# Minibinder mutations against Reinekea blandensis pyruvate kinase

Target sequence, from the pyruvate kinase: MNAGNLRVTESVCKSAVNIAQDLSVDLIVVATEHGKSVKSVRKYFPRAQILALTRSTKTAQHLCLTKGVTTSHVEPFESSDSLYEKAKEKALQYGLAKSGDTIVVVAGALFESTNTVSVQIID

Starting binder: DEYEVEFYLEFDEDFPTLDNVSGFEFSLSDDGTVRARLIDANGKTLLEAVAPAGSRETVSSDVGELTLELDDDSIIRIKINLRRKR

Predicted structure:
Amino acid sequence: MNAGNLRVTESVCKSAVNIAQDLSVDLIVVATEHGKSVKSVRKYFPRAQILALTRSTKTAQHLCLTKGVTTSHVEPFESSDSLYEKAKEKALQYGLAKSGDTIVVVAGALFESTNTVSVQIID
Amino acid sequence: DEYEVEFYLEFDEDFPTLDNVSGFEFSLSDDGTVRARLIDANGKTLLEAVAPAGSRETVSSDVGELTLELDDDSIIRIKINLRRKR
Repeated sequence: MNAGNLRVTESVCKSAVNIAQDLSVDLIVVATEHGKSVKSVRKYFPRAQILALTRSTKTAQHLCLTKGVTTSHVEPFESSDSLYEKAKEKALQYGLAKSGDTIVVVAGALFESTNTVSVQIID
Repeated sequence: DEYEVEFYLEFDEDFPTLDNVSGFEFSLSDDGTVRARLIDANGKTLLEAVAPAGSRETVSSDVGELTLELDDDSIIRIKINLRRKR
């Protein structure tokens, strides 16, 4: 892990919380393999709820113990389109959002290189 | 040590807006390049801007305008003006 990756991940997670606050978004979805980005998002004290998506059963079990975090174990994604669709699907499934809502999604390639923030409207 | 992001979303009263904008995305690479795009309901890119460090890029189309800047102080500025539907 290099210092550039840490700077990017922290900046992205901070930005996600700030954007969610600015847009009055009530849900941040975090795609994570090891839970690091969930921890990074939480330290910026979001008003939004957090939904964690992870491919790892171990990570899912750990995050279920974290207050304020809903966790879903998911199959690997092939593209960002699949991630955004799964994020919307799980948000609806868990009652964390409804059609017409805006959500914030935090992700990176392979769930490990968190470098992307997206704002998505649920159909 | 961190990048600071300033995000601005505006609706332009004087321009038409297409109702097909369903999302926005930005990505930050380790080399300090920021990328941003507007997307439709199918995940298709409607507008895209790329800003290396010390640069600013503005792109426009009938869906709106996207300005993306990464300055020398590691501040990322993202400004989105969505145009009103016709």

All structures and outcomes here were computed predictions, not laboratory measurements.

## Trial 1: F7Y, S22L, D30F

Binder Phe7 packed against target Ile19 and Leu23, Ser22 paired backbones with target Ile121, and Asp30 rested on target Asn5. Per the model, these mutations weakened binding relative to the starting design, which remained the current lead. Tyr7 hydrogen-bonded to target Asn18, Ile19 and Asp22 but left Leu23. Leu22 added packing on Ile121, while Phe30 only grazed the target. Lost packing may have outweighed the gains, though no mutation was isolated.

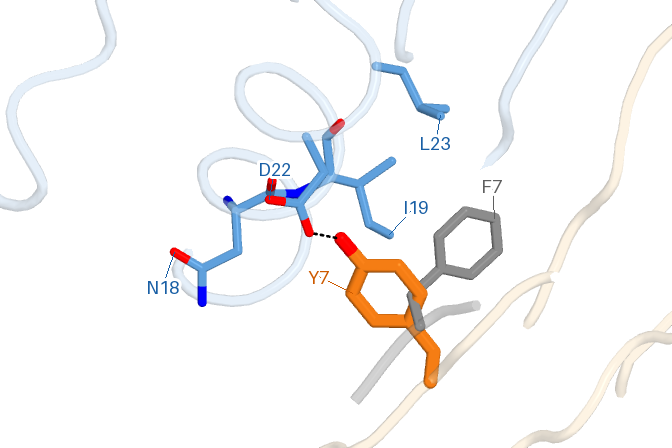
F7Y beside target Asn18, Ile19, Asp22 and Leu23, with the old side chain gray, the new one orange and target residues blue. These views use one predicted model apiece and draw its polar contacts as dashes; the text counts only contacts that most of the models share.

## Trial 2: E2V, G23I, I39L

Binder Glu2 hydrogen-bonded to target Tyr44 and sat near the like-charged target Glu10, while Gly23 and Ile39 made only glancing contact. Modelled in complex, the variant seemed a weaker binder and was dropped. Val2 packed on target Glu10 and Ser11, Ile23 reached target Gln120, and Leu39 lost touch. The missing Tyr44 bond was one possible cause.

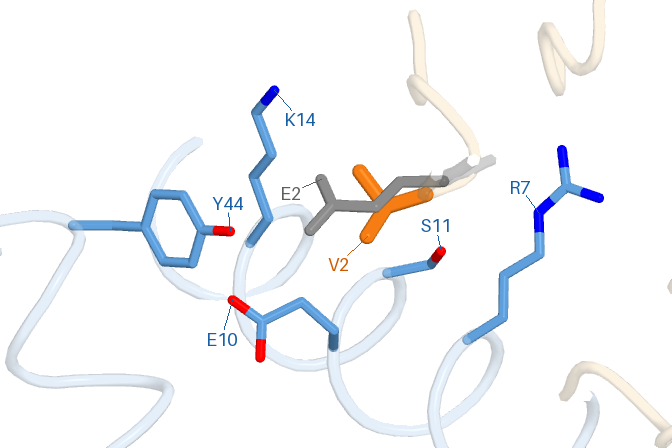
E2V with target Arg7, Glu10, Ser11, Lys14 and Tyr44.

## Trial 3: E4W

Binder Glu4 formed a salt bridge with target Lys14. Introducing tryptophan was predicted to weaken binding, so Glu4 stayed. Trp4 packed against the lysine, but nonpolar contact probably could not replace the attraction between opposite charges.

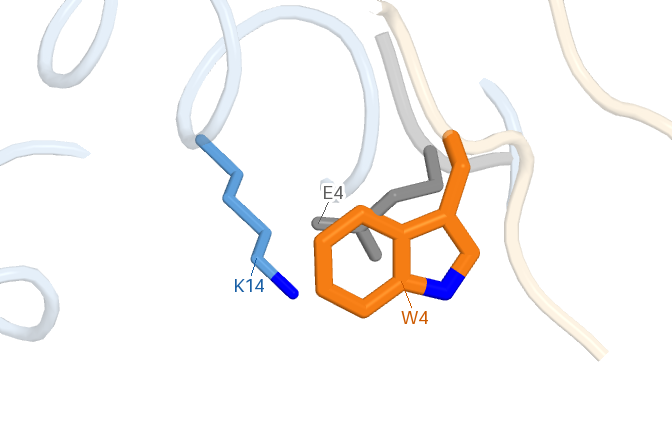
E4W with target Lys14.

## Trial 4: E25W

Binder Glu25, on the second strand, hydrogen-bonded to target Tyr84 and packed on target Thr116 and Ser118. The mutation likely made the binder much looser in the model and was rejected. Trp25 kept the packing but lost the hydrogen bond, suggesting that this site needed an acceptor for the tyrosine hydroxyl.

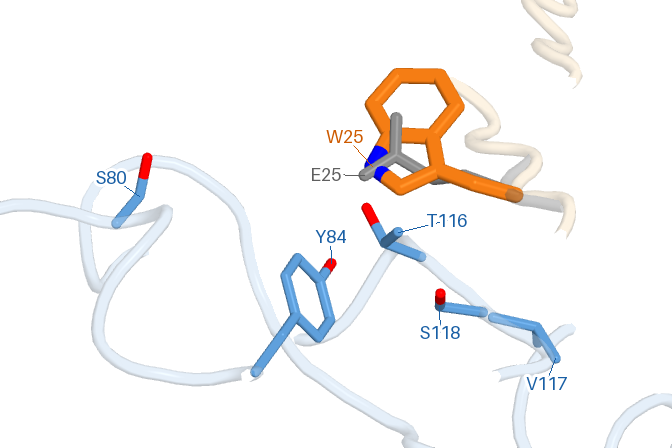
E25W with target Ser80, Tyr84, Thr116, Val117 and Ser118.

## Trial 5: E25H, F26E, S74D

Binder Glu25 bonded to target Tyr84, Phe26 paired backbones with and packed on target Val117, and Ser74 hydrogen-bonded to target Arg7. The variant was expected to bind far more weakly than the current lead and was discarded. The model could not place it reliably. Putting a charge against nonpolar Val117 and removing Glu25 were both plausible causes.

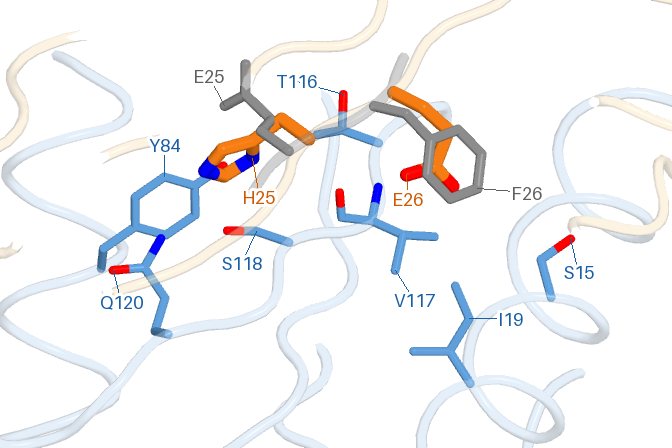
E25H and F26E laid onto the earlier design's pose, near target Tyr84, Thr116, Val117 and Ser118.

## Trial 6: E2P, E4M, S27L

Binder Glu2, Glu4 and Ser27 made polar contacts with target Tyr44, Lys14 and Thr116, respectively. In the model, these mutations appeared to leave the binder much worse at binding, and none was kept. No dependable pose emerged. None of the new side chains could supply the original polar interactions, which may have been too much to lose together.

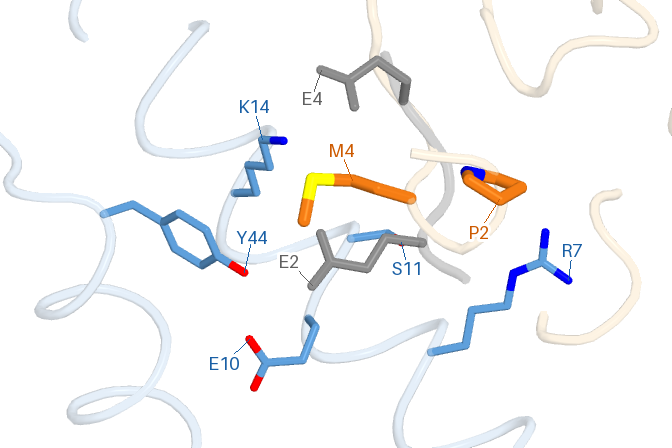
E2P and E4M laid onto the earlier design's pose, near target Glu10, Lys14 and Tyr44.

## Trial 7: S22R

Binder Ser22, on the second strand, made a backbone hydrogen bond with target Ile121. Predicted binding rose with this mutation, and the variant became the current lead. Arg22 kept that bond and showed no new steady contact. Attraction to the nearby target Asp123 was a possible explanation.

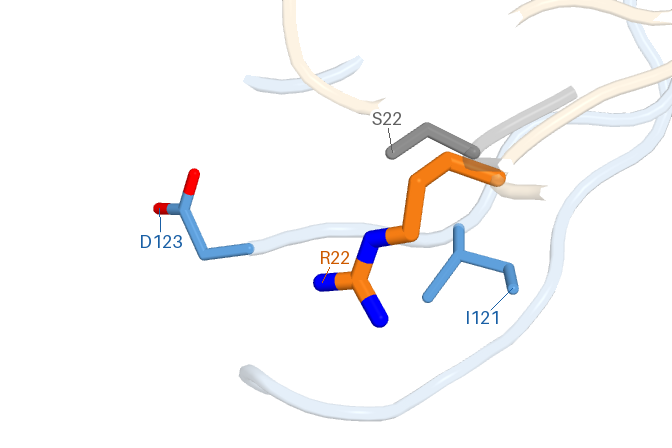
S22R with target Ile121 and Asp123.

## Trial 8: L9A

Binder Leu9, on the first strand, only brushed target Leu23. The modelled alanine variant seemed a weaker binder and was set aside. Ala9 had no lasting target contact, and binder Glu2 and Tyr3 lost their contacts with target Tyr44 and Ser11, respectively. The leucine's bulk may have helped position the binder's N-terminal segment.

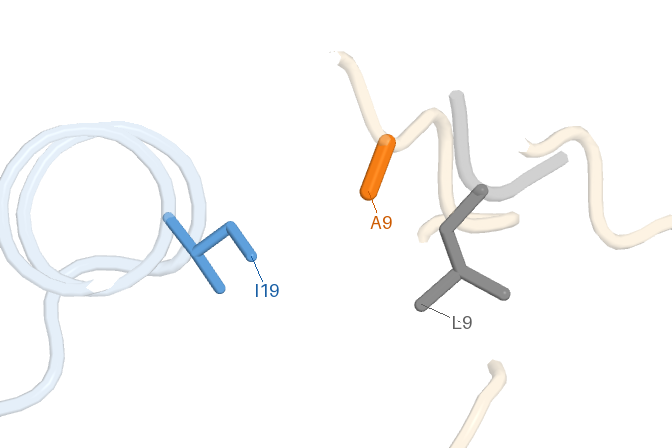
L9A near target Ile19, with the old binder laid onto the new pose.

## Trial 9: F26I, S61G, L68I

Binder Phe26 paired with and packed on target Val117, while Ser61 and Leu68 had no steady target contact. Together, the mutations were predicted to improve binding greatly, and all joined Arg22 in the current lead.

Ile26 kept both interactions with Val117, and Gly61 and Ile68 stayed off the interface. The pose shifted: binder Asp1 moved its backbone bond from target Arg7 to Asn5, and binder Glu2 left the like-charged target Glu10 for a salt bridge with Arg7. Beta-branched isoleucine suits strands and may have improved the fit, but no single mutation could be credited.

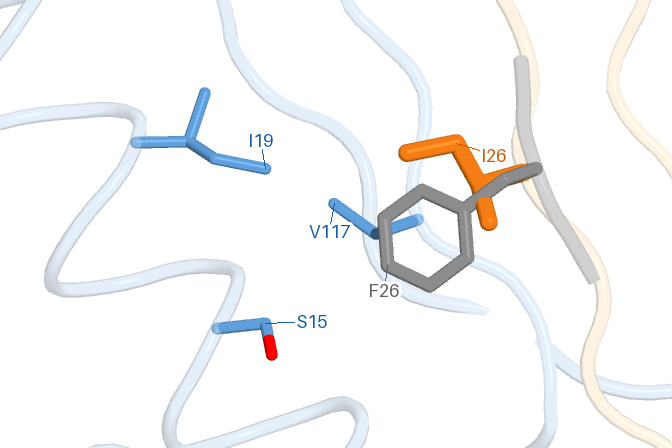
F26I with target Ser15, Ile19 and Val117.

## Trial 10: G43Y

Binder Gly43, in a loop, grazed target Asp81. The model suggested neither tighter nor looser binding with tyrosine, so the current lead stood. Tyr43 packed on target Asp81, Tyr84 and Glu85 and hydrogen-bonded to Glu85 and Lys88. Binder Glu25 lost its packing on Tyr84, perhaps offsetting the gain.

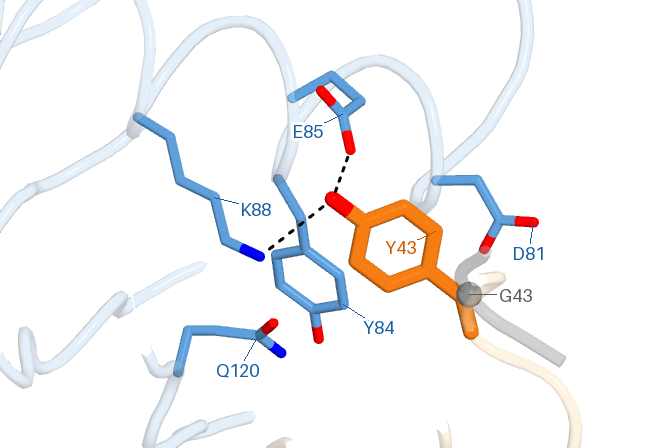
G43Y with target Asp81, Tyr84, Glu85, Lys88 and Gln120.

## Trial 11: E6R, G43Y, G64D

Binder Glu6 hydrogen-bonded to target Asn18, Gly43 lay at the edge of target Asp81, and Gly64 made no steady contact. The variant was expected to bind much more weakly and was dropped. Tyr43 repeated its contacts, but neither Arg6 nor Asp64 engaged the target. The pose shifted, and binder Asp1 and Glu2 released target Asn5 and Arg7. Since G43Y alone was neutral, suspicion fell on Arg6, perhaps repelled by target Lys14, or on the loss of flexible Gly64.

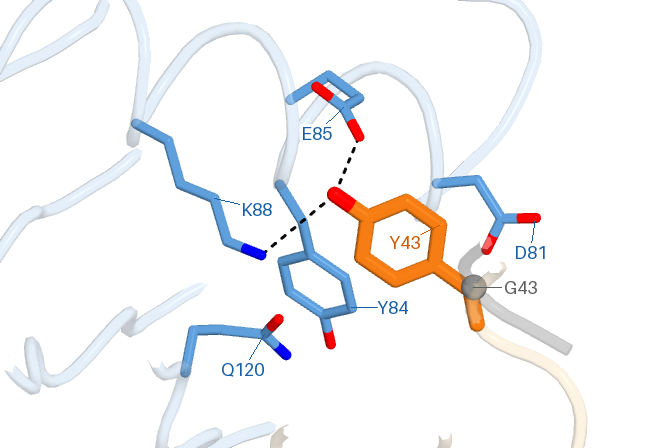
G43Y in this variant, with target Asp81, Tyr84, Glu85 and Lys88.

## Trial 12: E2Q

Binder Glu2 packed on target Arg7 and formed a salt bridge with it. In the model, glutamine left the binder no better or worse, and it was not adopted. Gln2 kept the packing without the charge, so this salt bridge apparently contributed little.

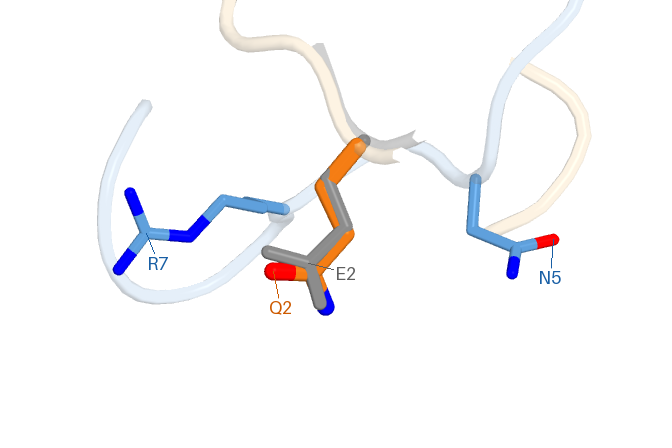
E2Q with target Asn5 and Arg7.

## Trial 13: L28I

Binder Leu28 packed on target Leu6 and Val8 and paired backbones with target Asn115. Computed binding moved neither up nor down, and Leu28 stayed. Ile28 retained Leu6 and the backbone bond but lost Val8, while binder Ser27 traded its hydrogen bond to target Thr116 for packing. A similarly sized hydrophobic side chain seemed sufficient.

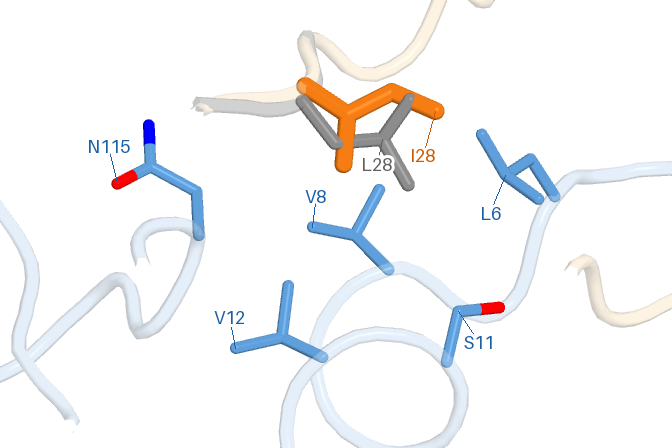
L28I with target Leu6, Val8, Ser11, Val12 and Asn115.

## Trial 14: E6T

Binder Glu6 hydrogen-bonded to target Asn18. The modelled threonine variant seemed no different as a binder and was not carried forward. Thr6 bonded to target Lys14 instead, and binder Leu18 gained packing on target Ile121. One polar contact on the helix probably substituted for another.

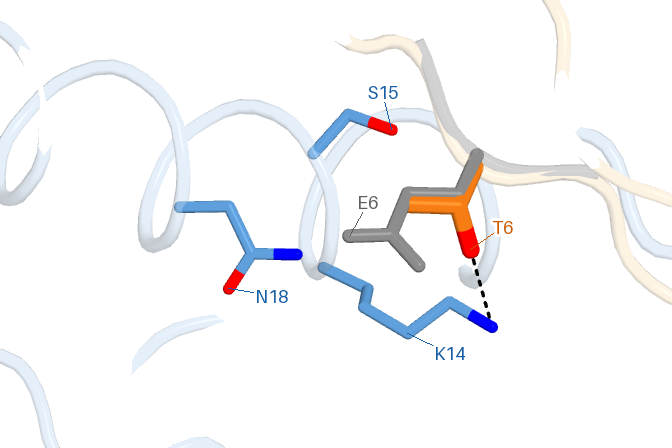
E6T with target Lys14, Ser15 and Asn18.

## Trial 15: L28S

Binder Leu28 lay against target Leu6 and Val8, with its backbone bonded to target Asn115. Introducing serine was predicted to weaken binding sharply, so leucine remained. Ser28 still bonded to Asn115 but lost the hydrophobic packing, and the binder's N-terminal residues lost contacts with target Asn5 and Arg7. Given that isoleucine was tolerated, nonpolar bulk here probably steadied this end of the interface.

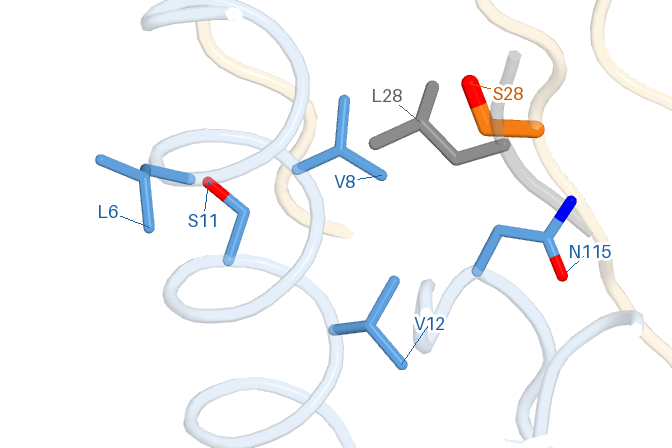
L28S with target Leu6, Val8, Ser11, Val12 and Asn115.

## Trial 16: D30N, G43Y, A49K

Binder Asp30 skimmed target Leu6 and Val8, Gly43 skimmed target Asp81, and Ala49 was off the interface. The mutations likely left modelled binding about as tight as before, and none was kept. Asn30 stayed marginal and Lys49 made no steady contact. Tyr43 again gained contacts while binder Glu25 lost packing on target Tyr84, apparently the same even trade.

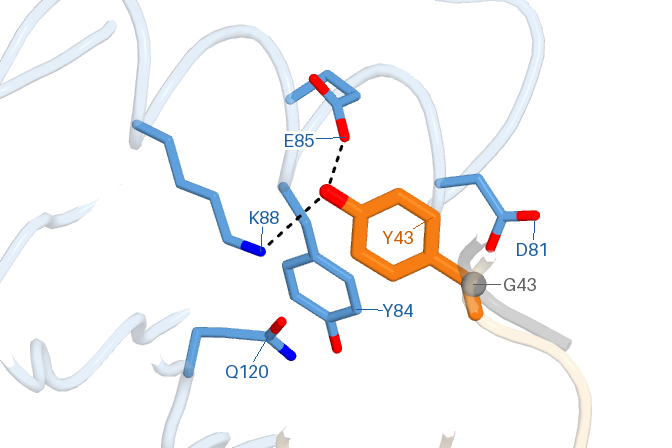
G43Y in this variant, with target Asp81, Tyr84, Glu85 and Lys88.

## Trial 17: F11L

Binder Phe11 made slight contact with target Leu23. The leucine variant was expected to bind about as tightly as the current lead, which was retained. Leu11 packed on Leu23, but this contact was perhaps too peripheral to matter.

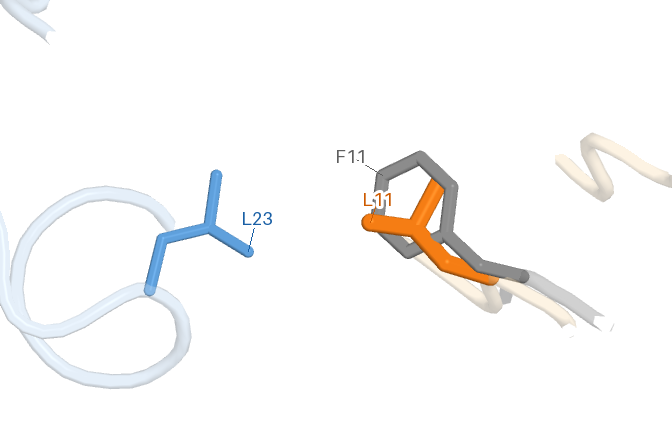
F11L with target Leu23.

## Trial 18: S27T, D30N, G64D

Binder Ser27 hydrogen-bonded to target Thr116, Asp30 brushed target Leu6 and Val8, and Gly64 was off the interface. In the model, the mutations appeared to worsen binding, and they were dropped. Thr27 kept the hydrogen bond and the other sites were little changed, so the contacts did not explain the decline. G64D appeared in both this and the weakened trial 11 variant, but was never tested alone.

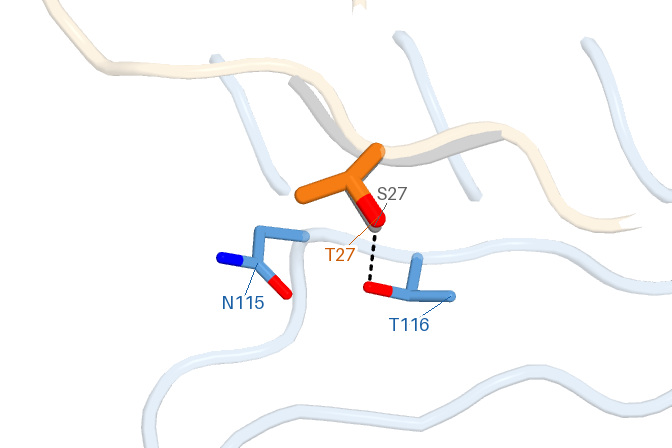
S27T with target Asn115 and Thr116.

## Final design

The best design came from trial 9 and carried S22R, F26I, S61G and L68I. It had a confidently modelled interface and was predicted to bind far better than the start.

Final sequence: DEYEVEFYLEFDEDFPTLDNVRGFEISLSDDGTVRARLIDANGKTLLEAVAPAGSRETVSGDVGELTIELDDDSIIRIKINLRRKR

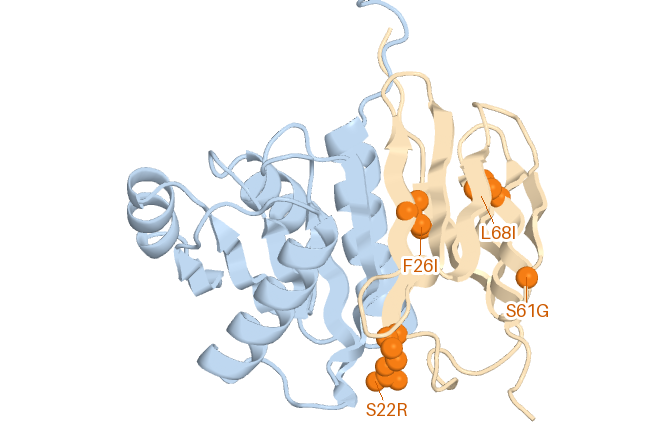
The final complex, with the target pale blue, the binder pale orange and the side chains that differ from the start as orange spheres.

## What the target wanted

The predictions favored a binder strand, residues 22 to 28, pairing its backbone with target Asn115, Val117, Val119 and Ile121. Along it, they favored Arg22, which formed a salt bridge with target Asp123 in the final model, and a hydrogen-bond acceptor such as Glu25 facing target Tyr84. Position 26 suited a hydrophobic side chain against target Val117, and position 28 needed leucine or isoleucine against target Leu6.

In the binder's N-terminal segment, the predictions favored acidic Glu4 near target Arg7 and Lys14, and the bulk of Leu9, which finally packed on target Ile19. Position 2 tolerated glutamine, and position 6 threonine.

They argued against replacing binder Glu4 or Glu25 with tryptophan, shrinking Leu9 or Leu28 and, less certainly, placing a charge at position 26 or replacing Gly64. Extra contacts from positions 11 and 43 brought no predicted gain.